# A nanobody against a DUF2283 domain-containing protein

The starting design is a 121-residue nanobody that uses all three CDRs to sit against the strands, loops and a helical patch of a DUF2283 domain-containing protein from Verrucomicrobiota.

Target sequence: MKKETQKLIVHSSRPPVVEFDAEAMAVYVRFRPGKVARTVECEASSMHVAIDLNGRGDVLGIEAIGMQELVIEQLLAAARVETPKIDYSRARLIATGSLIPA

Starting design: QVQLVESGGGLVQAGGSLRLSCAASGFTSDRLNMRWYRQAPGKEREWVAAILTIIDKTYYADSVKGRFTISRDNAKNTVYLQMNSLKPEDTAVYYCNVIEYQRRLRTTDYWGQGTQVTVSA

CDR1 offers arginines to the target's Glu23, Glu41 and Glu63. CDR2 lies against the target's Met25, Met47, His48 and Ile65, while CDR3 reaches across the strands around the target's Tyr28. Residues not marked as the target's are the binder's, and numbering is sequential along each chain, not by an antibody scheme.

All structures and effects here come from comparing computed predictions, and none is measured. Each step edits the best design so far, called the reference.

## The CDR2 edge and the CDR3 tip

The first step changes Lys57, which rests against the target's Ser46, to Ser. Under this edit, predicted affinity goes down. Ser57 finds no lasting contact, and Tyr59 loses its hydrogen bond to the backbone of the target's Gly66. The long lysine probably helps seat this edge of CDR2.

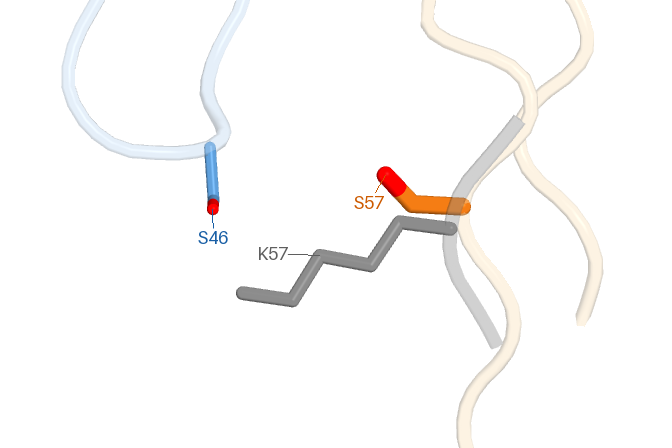
Lys57 to Ser beside the target's Ser46, with the old side chain gray, the new one orange and the target blue. Only one of the repeated predictions is pictured each time, with dashes for its possible hydrogen bonds; the discussion ignores those that don't recur across predictions.

Next is Leu105 to Trp. The leucine nestles among the target's Glu19, Phe20, Ala26, Val27 and Tyr28. If tryptophan goes in, the predicted verdict is impaired binding. The backbone hydrogen bond to the target's Glu63 survives, but packing against its Phe20 and Val27 goes, as does Arg103's salt bridge to its Glu41. The indole seems too bulky to settle as leucine does.

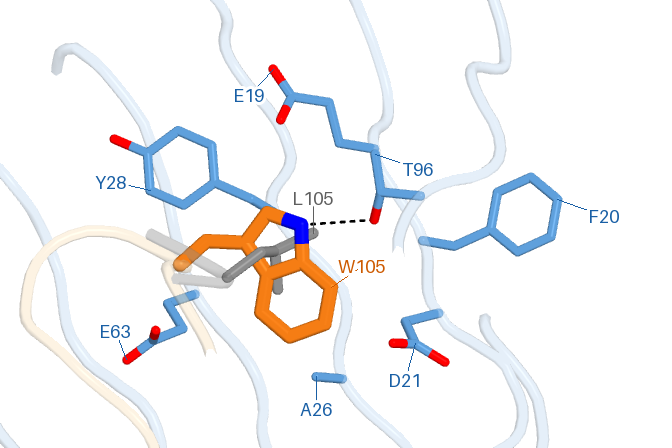
Leu105 to Trp among the target's Glu19, Phe20, Ala26 and Tyr28.

Lys57 to Ser now comes paired with Arg104 to Gly. The arginine lies against the target's Tyr28, forms a salt bridge with its Asp52 and makes a backbone hydrogen bond to its Glu63. Per the model, the pair probably impairs recognition severely. The binder can no longer be placed reliably. Since Ser57 alone does less harm, glycine likely adds damage by removing the side chain and loosening the loop.

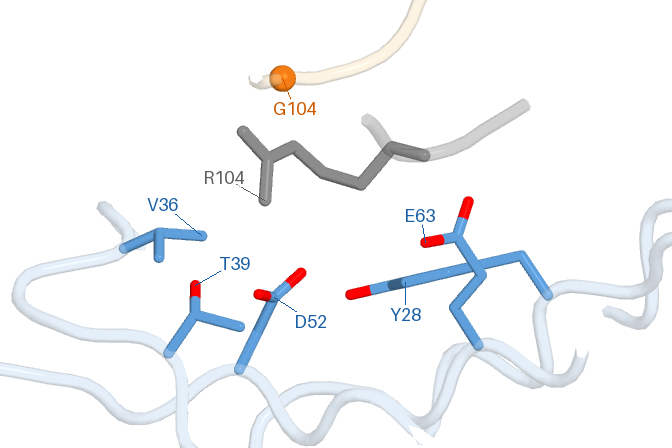
Arg104 to Gly, laid onto the reference pose, near the target's Tyr28, Asp52 and Glu63.

The next step combines Ile54 to Thr with Arg103 to Gln. Ile54 touches the target's His48, and Arg103 pairs with its Glu41. The predicted effect on binding is unfavorable. Thr54 still meets the target's His48, although Ile55 no longer does, and Gln103 only grazes its Glu63. The missing charge pair is a plausible cause, but the two edits cannot be separated.

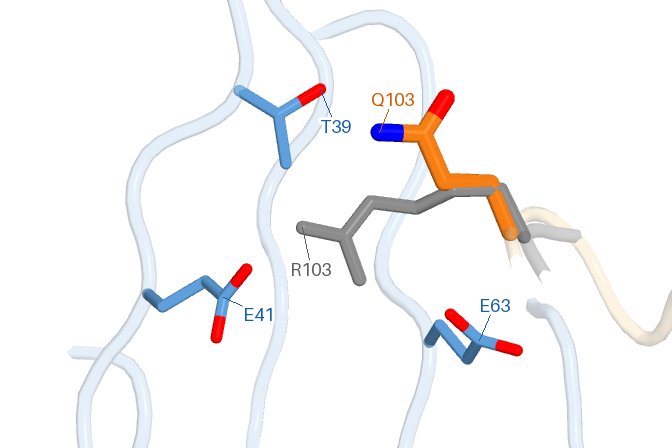
Arg103 to Gln near the target's Thr39, Glu41 and Glu63.

## The helical patch and neighboring strands

Arg35, which hydrogen bonds to the backbone of the target's Glu23, is changed to Ile. In terms of predicted binding, this makes the binder inferior to the reference. Ile35 has no stable partner, Arg31 loses the target's Glu63, and Leu52 leaves its Met25. A short nonpolar side chain cannot donate the hydrogen bond, which presumably helps position the binder.

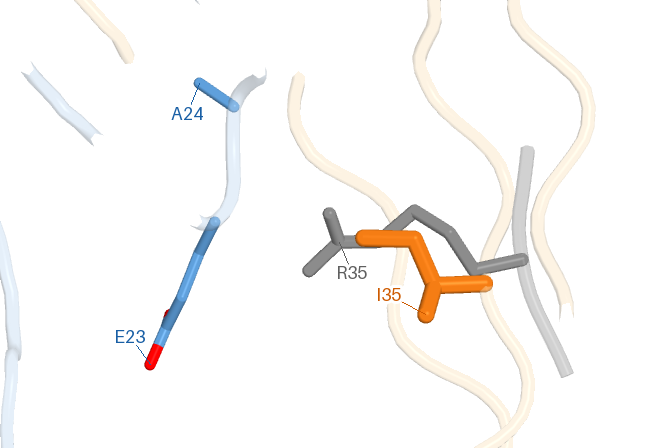
Arg35 to Ile beside the target's Glu23 and Ala24.

Ile55 to Val trims one carbon from a side chain lying against the target's Met47 and His48. The variant shows a loss of predicted affinity. Valine touches the target's Ser46 and Met47 instead, and Tyr59 loses its bond to the target's Gly66. Isoleucine's extra reach may keep CDR2 in register.

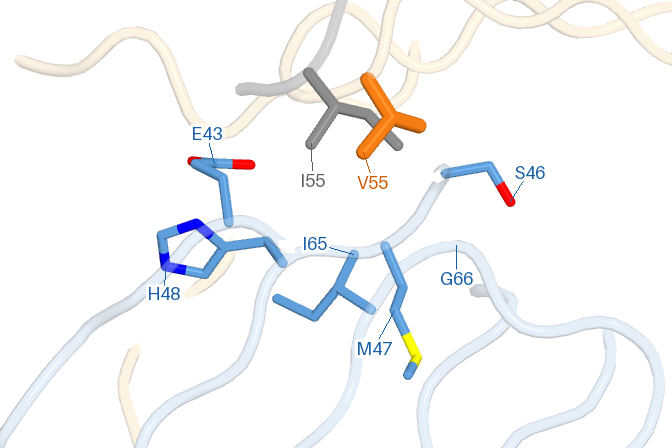
Ile55 to Val with the target's Ser46, Met47 and His48.

Arg104 to Ile and Leu105 to Ile together alter both residues that lean on the target's Tyr28. Under these edits, computed affinity falls. Both still touch that ring, but the salt bridges to the target's Asp52 and from Arg103 to its Glu41 disappear. Position 105 also loses the target's Phe20 and the backbone bond to its Glu63. Lost charge and branching close to the backbone could both contribute.

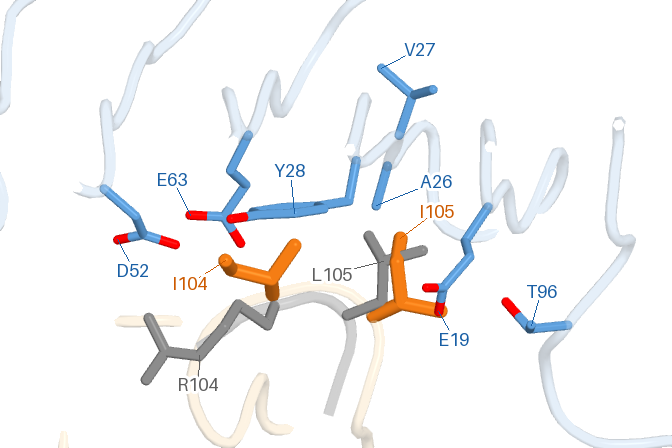
Arg104 to Ile and Leu105 to Ile around the target's Ala26, Tyr28, Asp52 and Glu63.

Ile99 to Leu reshapes a side chain that sits against the target's Ala24. If leucine is introduced, binding is predicted to improve, and this design becomes the reference. Leu99 touches the same alanine, while Ile55 picks up the target's Glu43. That contact also appears in poorer variants, so the contacts do not explain the gain. Leucine's shape may simply suit the helix better.

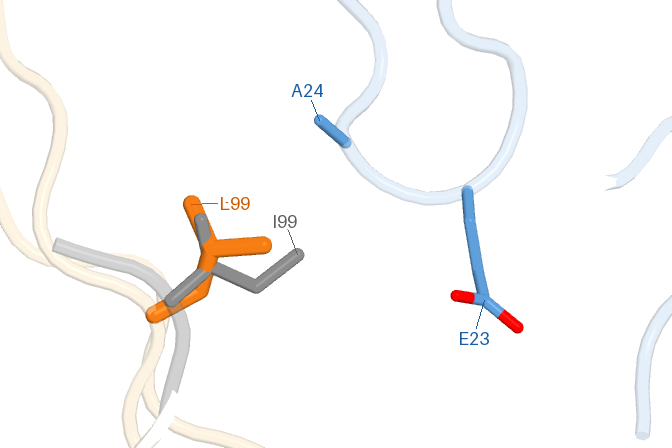
Ile99 to Leu beside the target's Glu23 and Ala24.

With Leu99 carried forward, Leu52, which now contacts the target's Ile65, is changed to Phe. Per the model, this probably impairs recognition. The ring lies against the target's Glu23, Ala24 and Met25 instead, and CDR1 contacts rearrange, with Arg31 losing the target's Glu41. The larger side chain appears to shift how the binder docks.

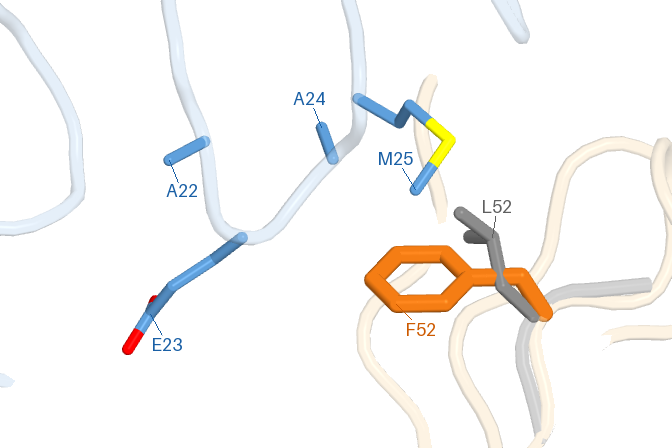
Leu52 to Phe, with the old binder laid onto the new pose, near the target's Glu23, Ala24 and Met25.

Tyr59 to Lys comes with Leu105 to Ala. Tyr59 touches the target's Met25 and Gln68 and bonds to its Gly66 backbone, while Leu105 fills the site beside its Tyr28. The prediction for binding is strongly unfavorable. Lys59 keeps only the target's Met25, and Ala105, though still hydrogen bonded through its backbone, packs against just the target's Ala26 and Val27. Thinner packing at either site could be responsible.

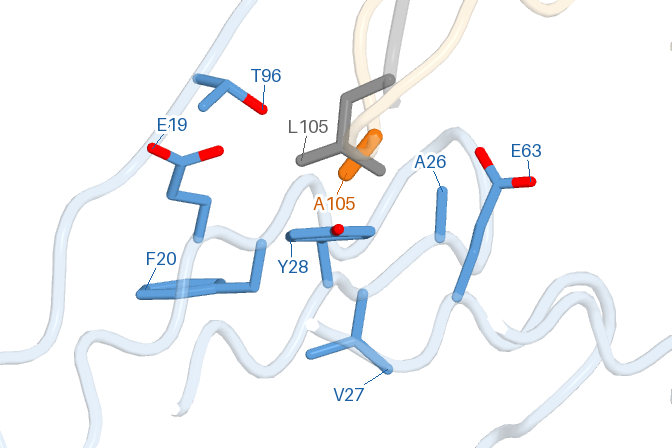
Leu105 to Ala among the target's Ala26, Val27, Glu63 and Thr96.

Leu99 to Phe enlarges the residue facing the target's Ala24. In terms of modelled binding, the result is far inferior to the reference. Phe99 still touches the alanine, Tyr37 gains a hydrogen bond to the target's Glu23, and Ile55 loses its contact with the target's Glu43. These modest changes hardly explain so large a drop, though a rigid ring may fit poorly here.

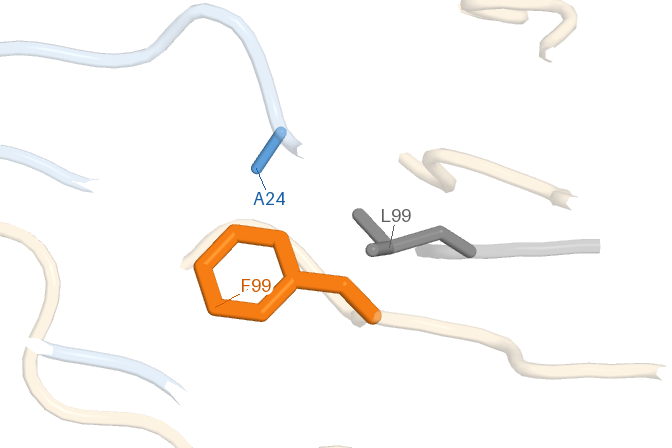
Leu99 to Phe against the target's Ala24.

## The strand face around the target's Tyr28 and Ile65

Arg104 to Ala shortens the residue that spans the target's Tyr28 and Asp52. This variant shows a large loss of predicted affinity. Ala104 keeps contact with the target's Tyr28 and the backbone bond to its Glu63, but cannot form a salt bridge. Arg103 abandons the target's Glu41 for its Asp52 and Glu63. A neighboring charge apparently cannot stand in for arginine at 104.

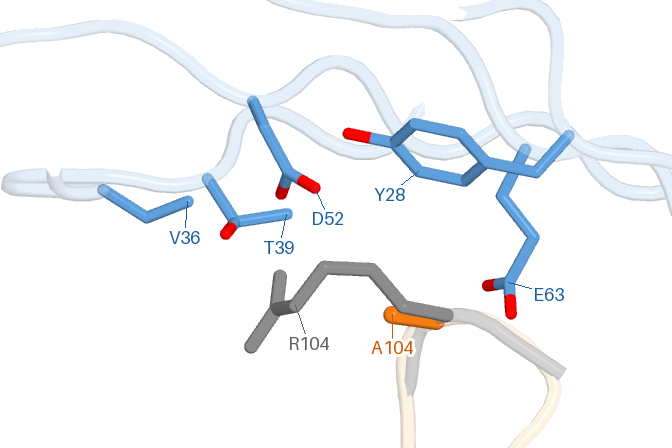
Arg104 to Ala near the target's Tyr28, Asp52 and Glu63.

Leu52 to Gly removes the side chain resting on the target's Ile65. Under this edit, predicted affinity drops sharply, and no dependable binding arrangement emerges. Glycine probably leaves a gap and makes CDR2 more flexible. Taken with the phenylalanine result, this suggests a site suited to a medium-sized aliphatic residue.

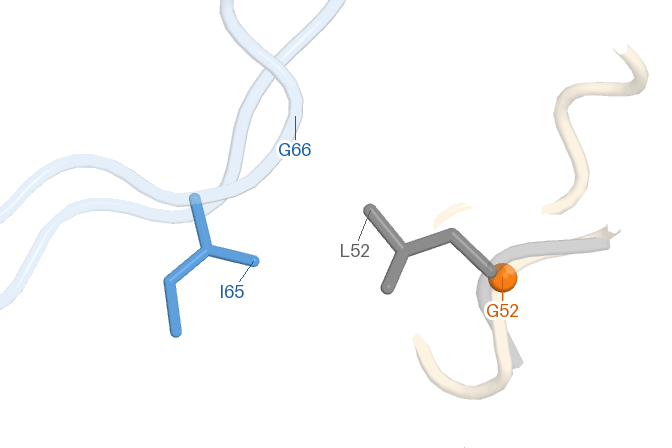
Leu52 to Gly, laid onto the reference pose, beside the target's Ile65 and Gly66.

Next is Tyr101 to Arg. The tyrosine touches the target's Ala24 and Ile65 and hydrogen bonds to that alanine's backbone. If arginine replaces it, binding is expected to suffer badly. Arg101 turns to the target's Ala26 and forms a salt bridge with its Glu63, while Leu52 and Tyr59 lose contacts. The new charge pair seemingly cannot replace a ring that both packs and bonds.

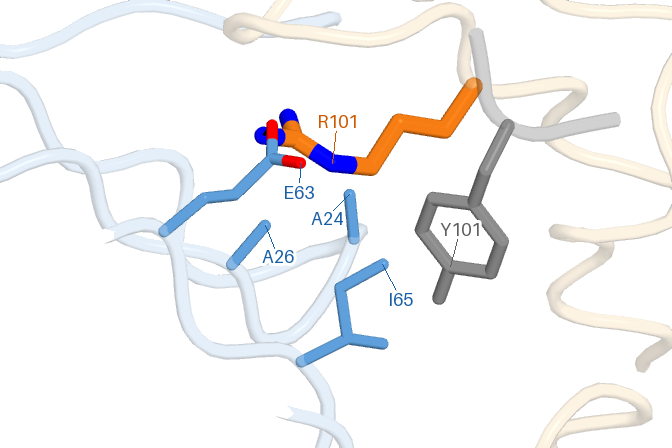
Tyr101 to Arg among the target's Ala24, Ala26, Glu63 and Ile65.

Leu105 to Glu puts a charge where leucine meets the target's Glu19, Phe20 and Ala26 through Tyr28. Per the model, this probably weakens recognition. Glu105 holds no persistent contact, and Tyr101 loses its bond to the target's Ala24. A carboxylate is likely costly to bury in a largely nonpolar site beside another glutamate.

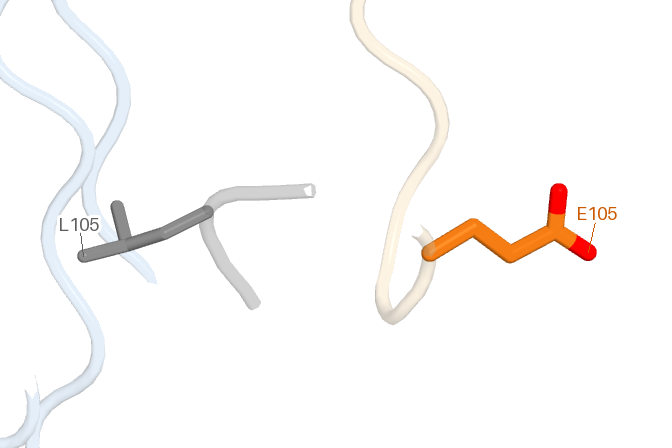
Leu105 to Glu, with the old binder laid onto the new pose and no target residue near enough to draw.

## CDR1 and CDR2 beside the target's methionines

Arg31 to Tyr is paired with Asn33 to Gly. In the reference, Arg31 forms a salt bridge with the target's Glu41, and Asn33 only brushes its Glu23, Ala24 and Met25. The computed effect on binding is highly unfavorable. Tyr31 hydrogen bonds to the target's Glu41 and His48 and touches its Ile65, but Arg103 loses its salt bridge and Tyr101 its bond to the target's Ala24. Either edit might be unsettling CDR3.

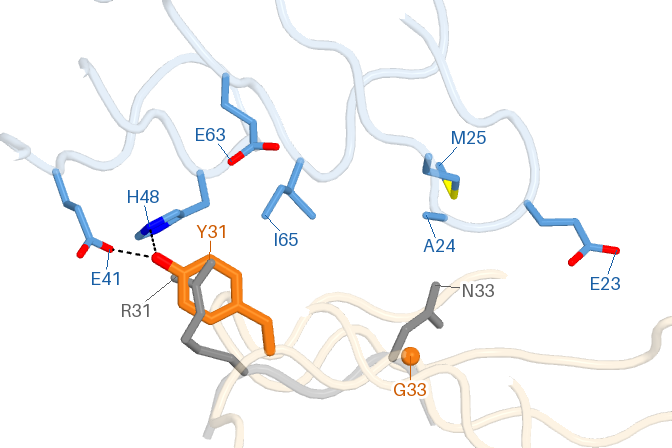
Arg31 to Tyr and Asn33 to Gly near the target's Met25, Glu41, His48 and Ile65.

Ile55, which lies against the target's Glu43, Met47 and His48, is changed to Asp. In terms of predicted binding, this leaves the binder far below the reference. Asp55 makes no lasting contact, Leu52 loses the target's Ile65, and Tyr59 loses its bond to the target's Gly66. As with valine, lost reach probably matters, perhaps compounded by repulsion from the target's Glu43.

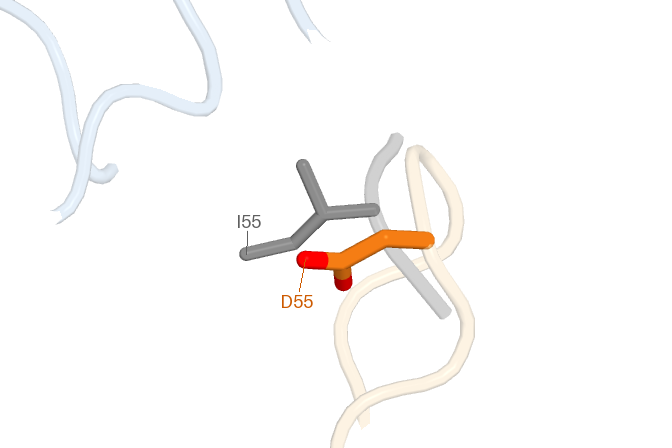
Ile55 to Asp, with the old binder laid onto the new pose and no target residue close enough to show.

Asn33 to Phe and Gln102 to Leu change two lightly engaged residues, the former skimming the target's Glu23 through Met25 and the latter its Glu63. The variant shows a gain in predicted affinity and becomes the reference. Phe33 lies against the target's Ala24 and Met25, framework Trp47 joins it on that methionine, and Lys57 bonds to the target's Gly66 backbone, although Arg31 loses its salt bridge. Leu102 has no steady partner. The added packing is a plausible reason, but neither edit is tested alone.

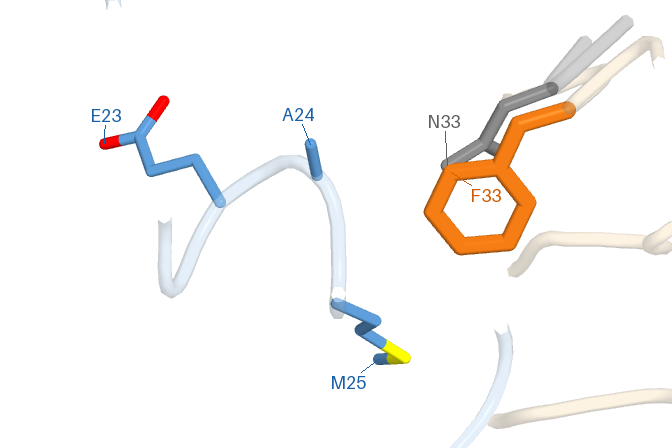
Asn33 to Phe beside the target's Glu23, Ala24 and Met25.

Phe33 to Met then replaces the ring lying on the target's Ala24 and Met25 with a flexible chain. Under this edit, predicted affinity goes up, and it is kept. Met33 retains only the target's Met25, Arg31 gains a salt bridge to the target's Glu63, and Lys57 gives up its bond to the target's Gly66. Methionine may preserve the nonpolar contact while letting CDR1 settle more comfortably.

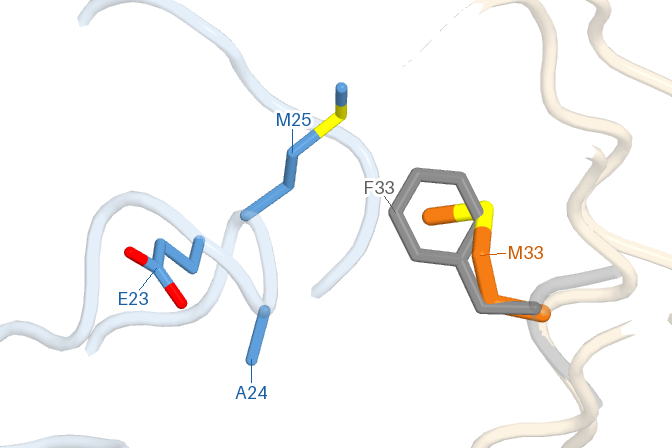
Phe33 to Met beside the target's Glu23, Ala24 and Met25.

## What this target wants

The best design carries Asn33 to Met, Ile99 to Leu and Gln102 to Leu. It is predicted to bind far better than the start, and its interface is modelled with confidence.

Final design: QVQLVESGGGLVQAGGSLRLSCAASGFTSDRLMMRWYRQAPGKEREWVAAILTIIDKTYYADSVKGRFTISRDNAKNTVYLQMNSLKPEDTAVYYCNVLEYLRRLRTTDYWGQGTQVTVSA

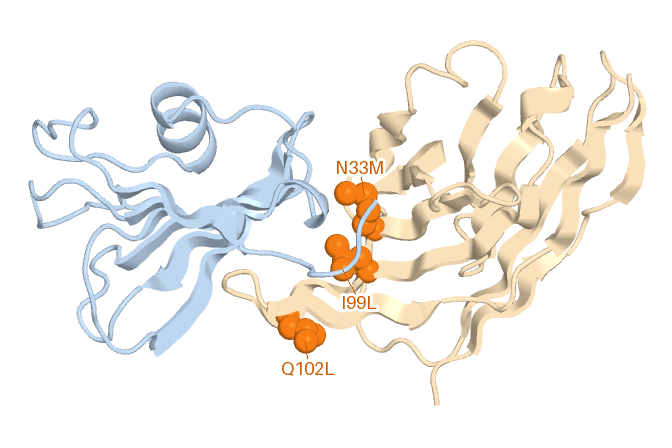
The whole final complex, with the target pale blue, the binder pale orange and side chains that differ from the start as orange spheres.

The predictions favor a binder anchored by CDR3. Tyr101 supplies a ring and a hydrogen bond at the target's Ala24, Arg104 a long positive side chain for its Asp52, and Leu105 a snug aliphatic fit beside its Phe20 and Tyr28. In CDR2, they favor the nonpolar Leu52 against the target's Ile65, Ile55 against its Met47, and the long Lys57 at its Ser46. Around the helical patch, they favor Arg35 as a donor to the target's Glu23 backbone, leucine at 99 against its Ala24, and methionine at 33 against its Met25. Arg31, Ile54, Tyr59, Leu102 and Arg103 are reasonable to keep, though the evidence for each comes only from paired edits.

The predictions argue against acidic residues at binder positions 55 and 105, bulky rings at 52, 99 and 105, very small residues at 52 and 104, and arginine in place of Tyr101. The well-engaged positions tolerate none of the replacements tried, and the room for predicted improvement appears to lie in fitting moderately sized nonpolar side chains around the target's Ala24 and Met25.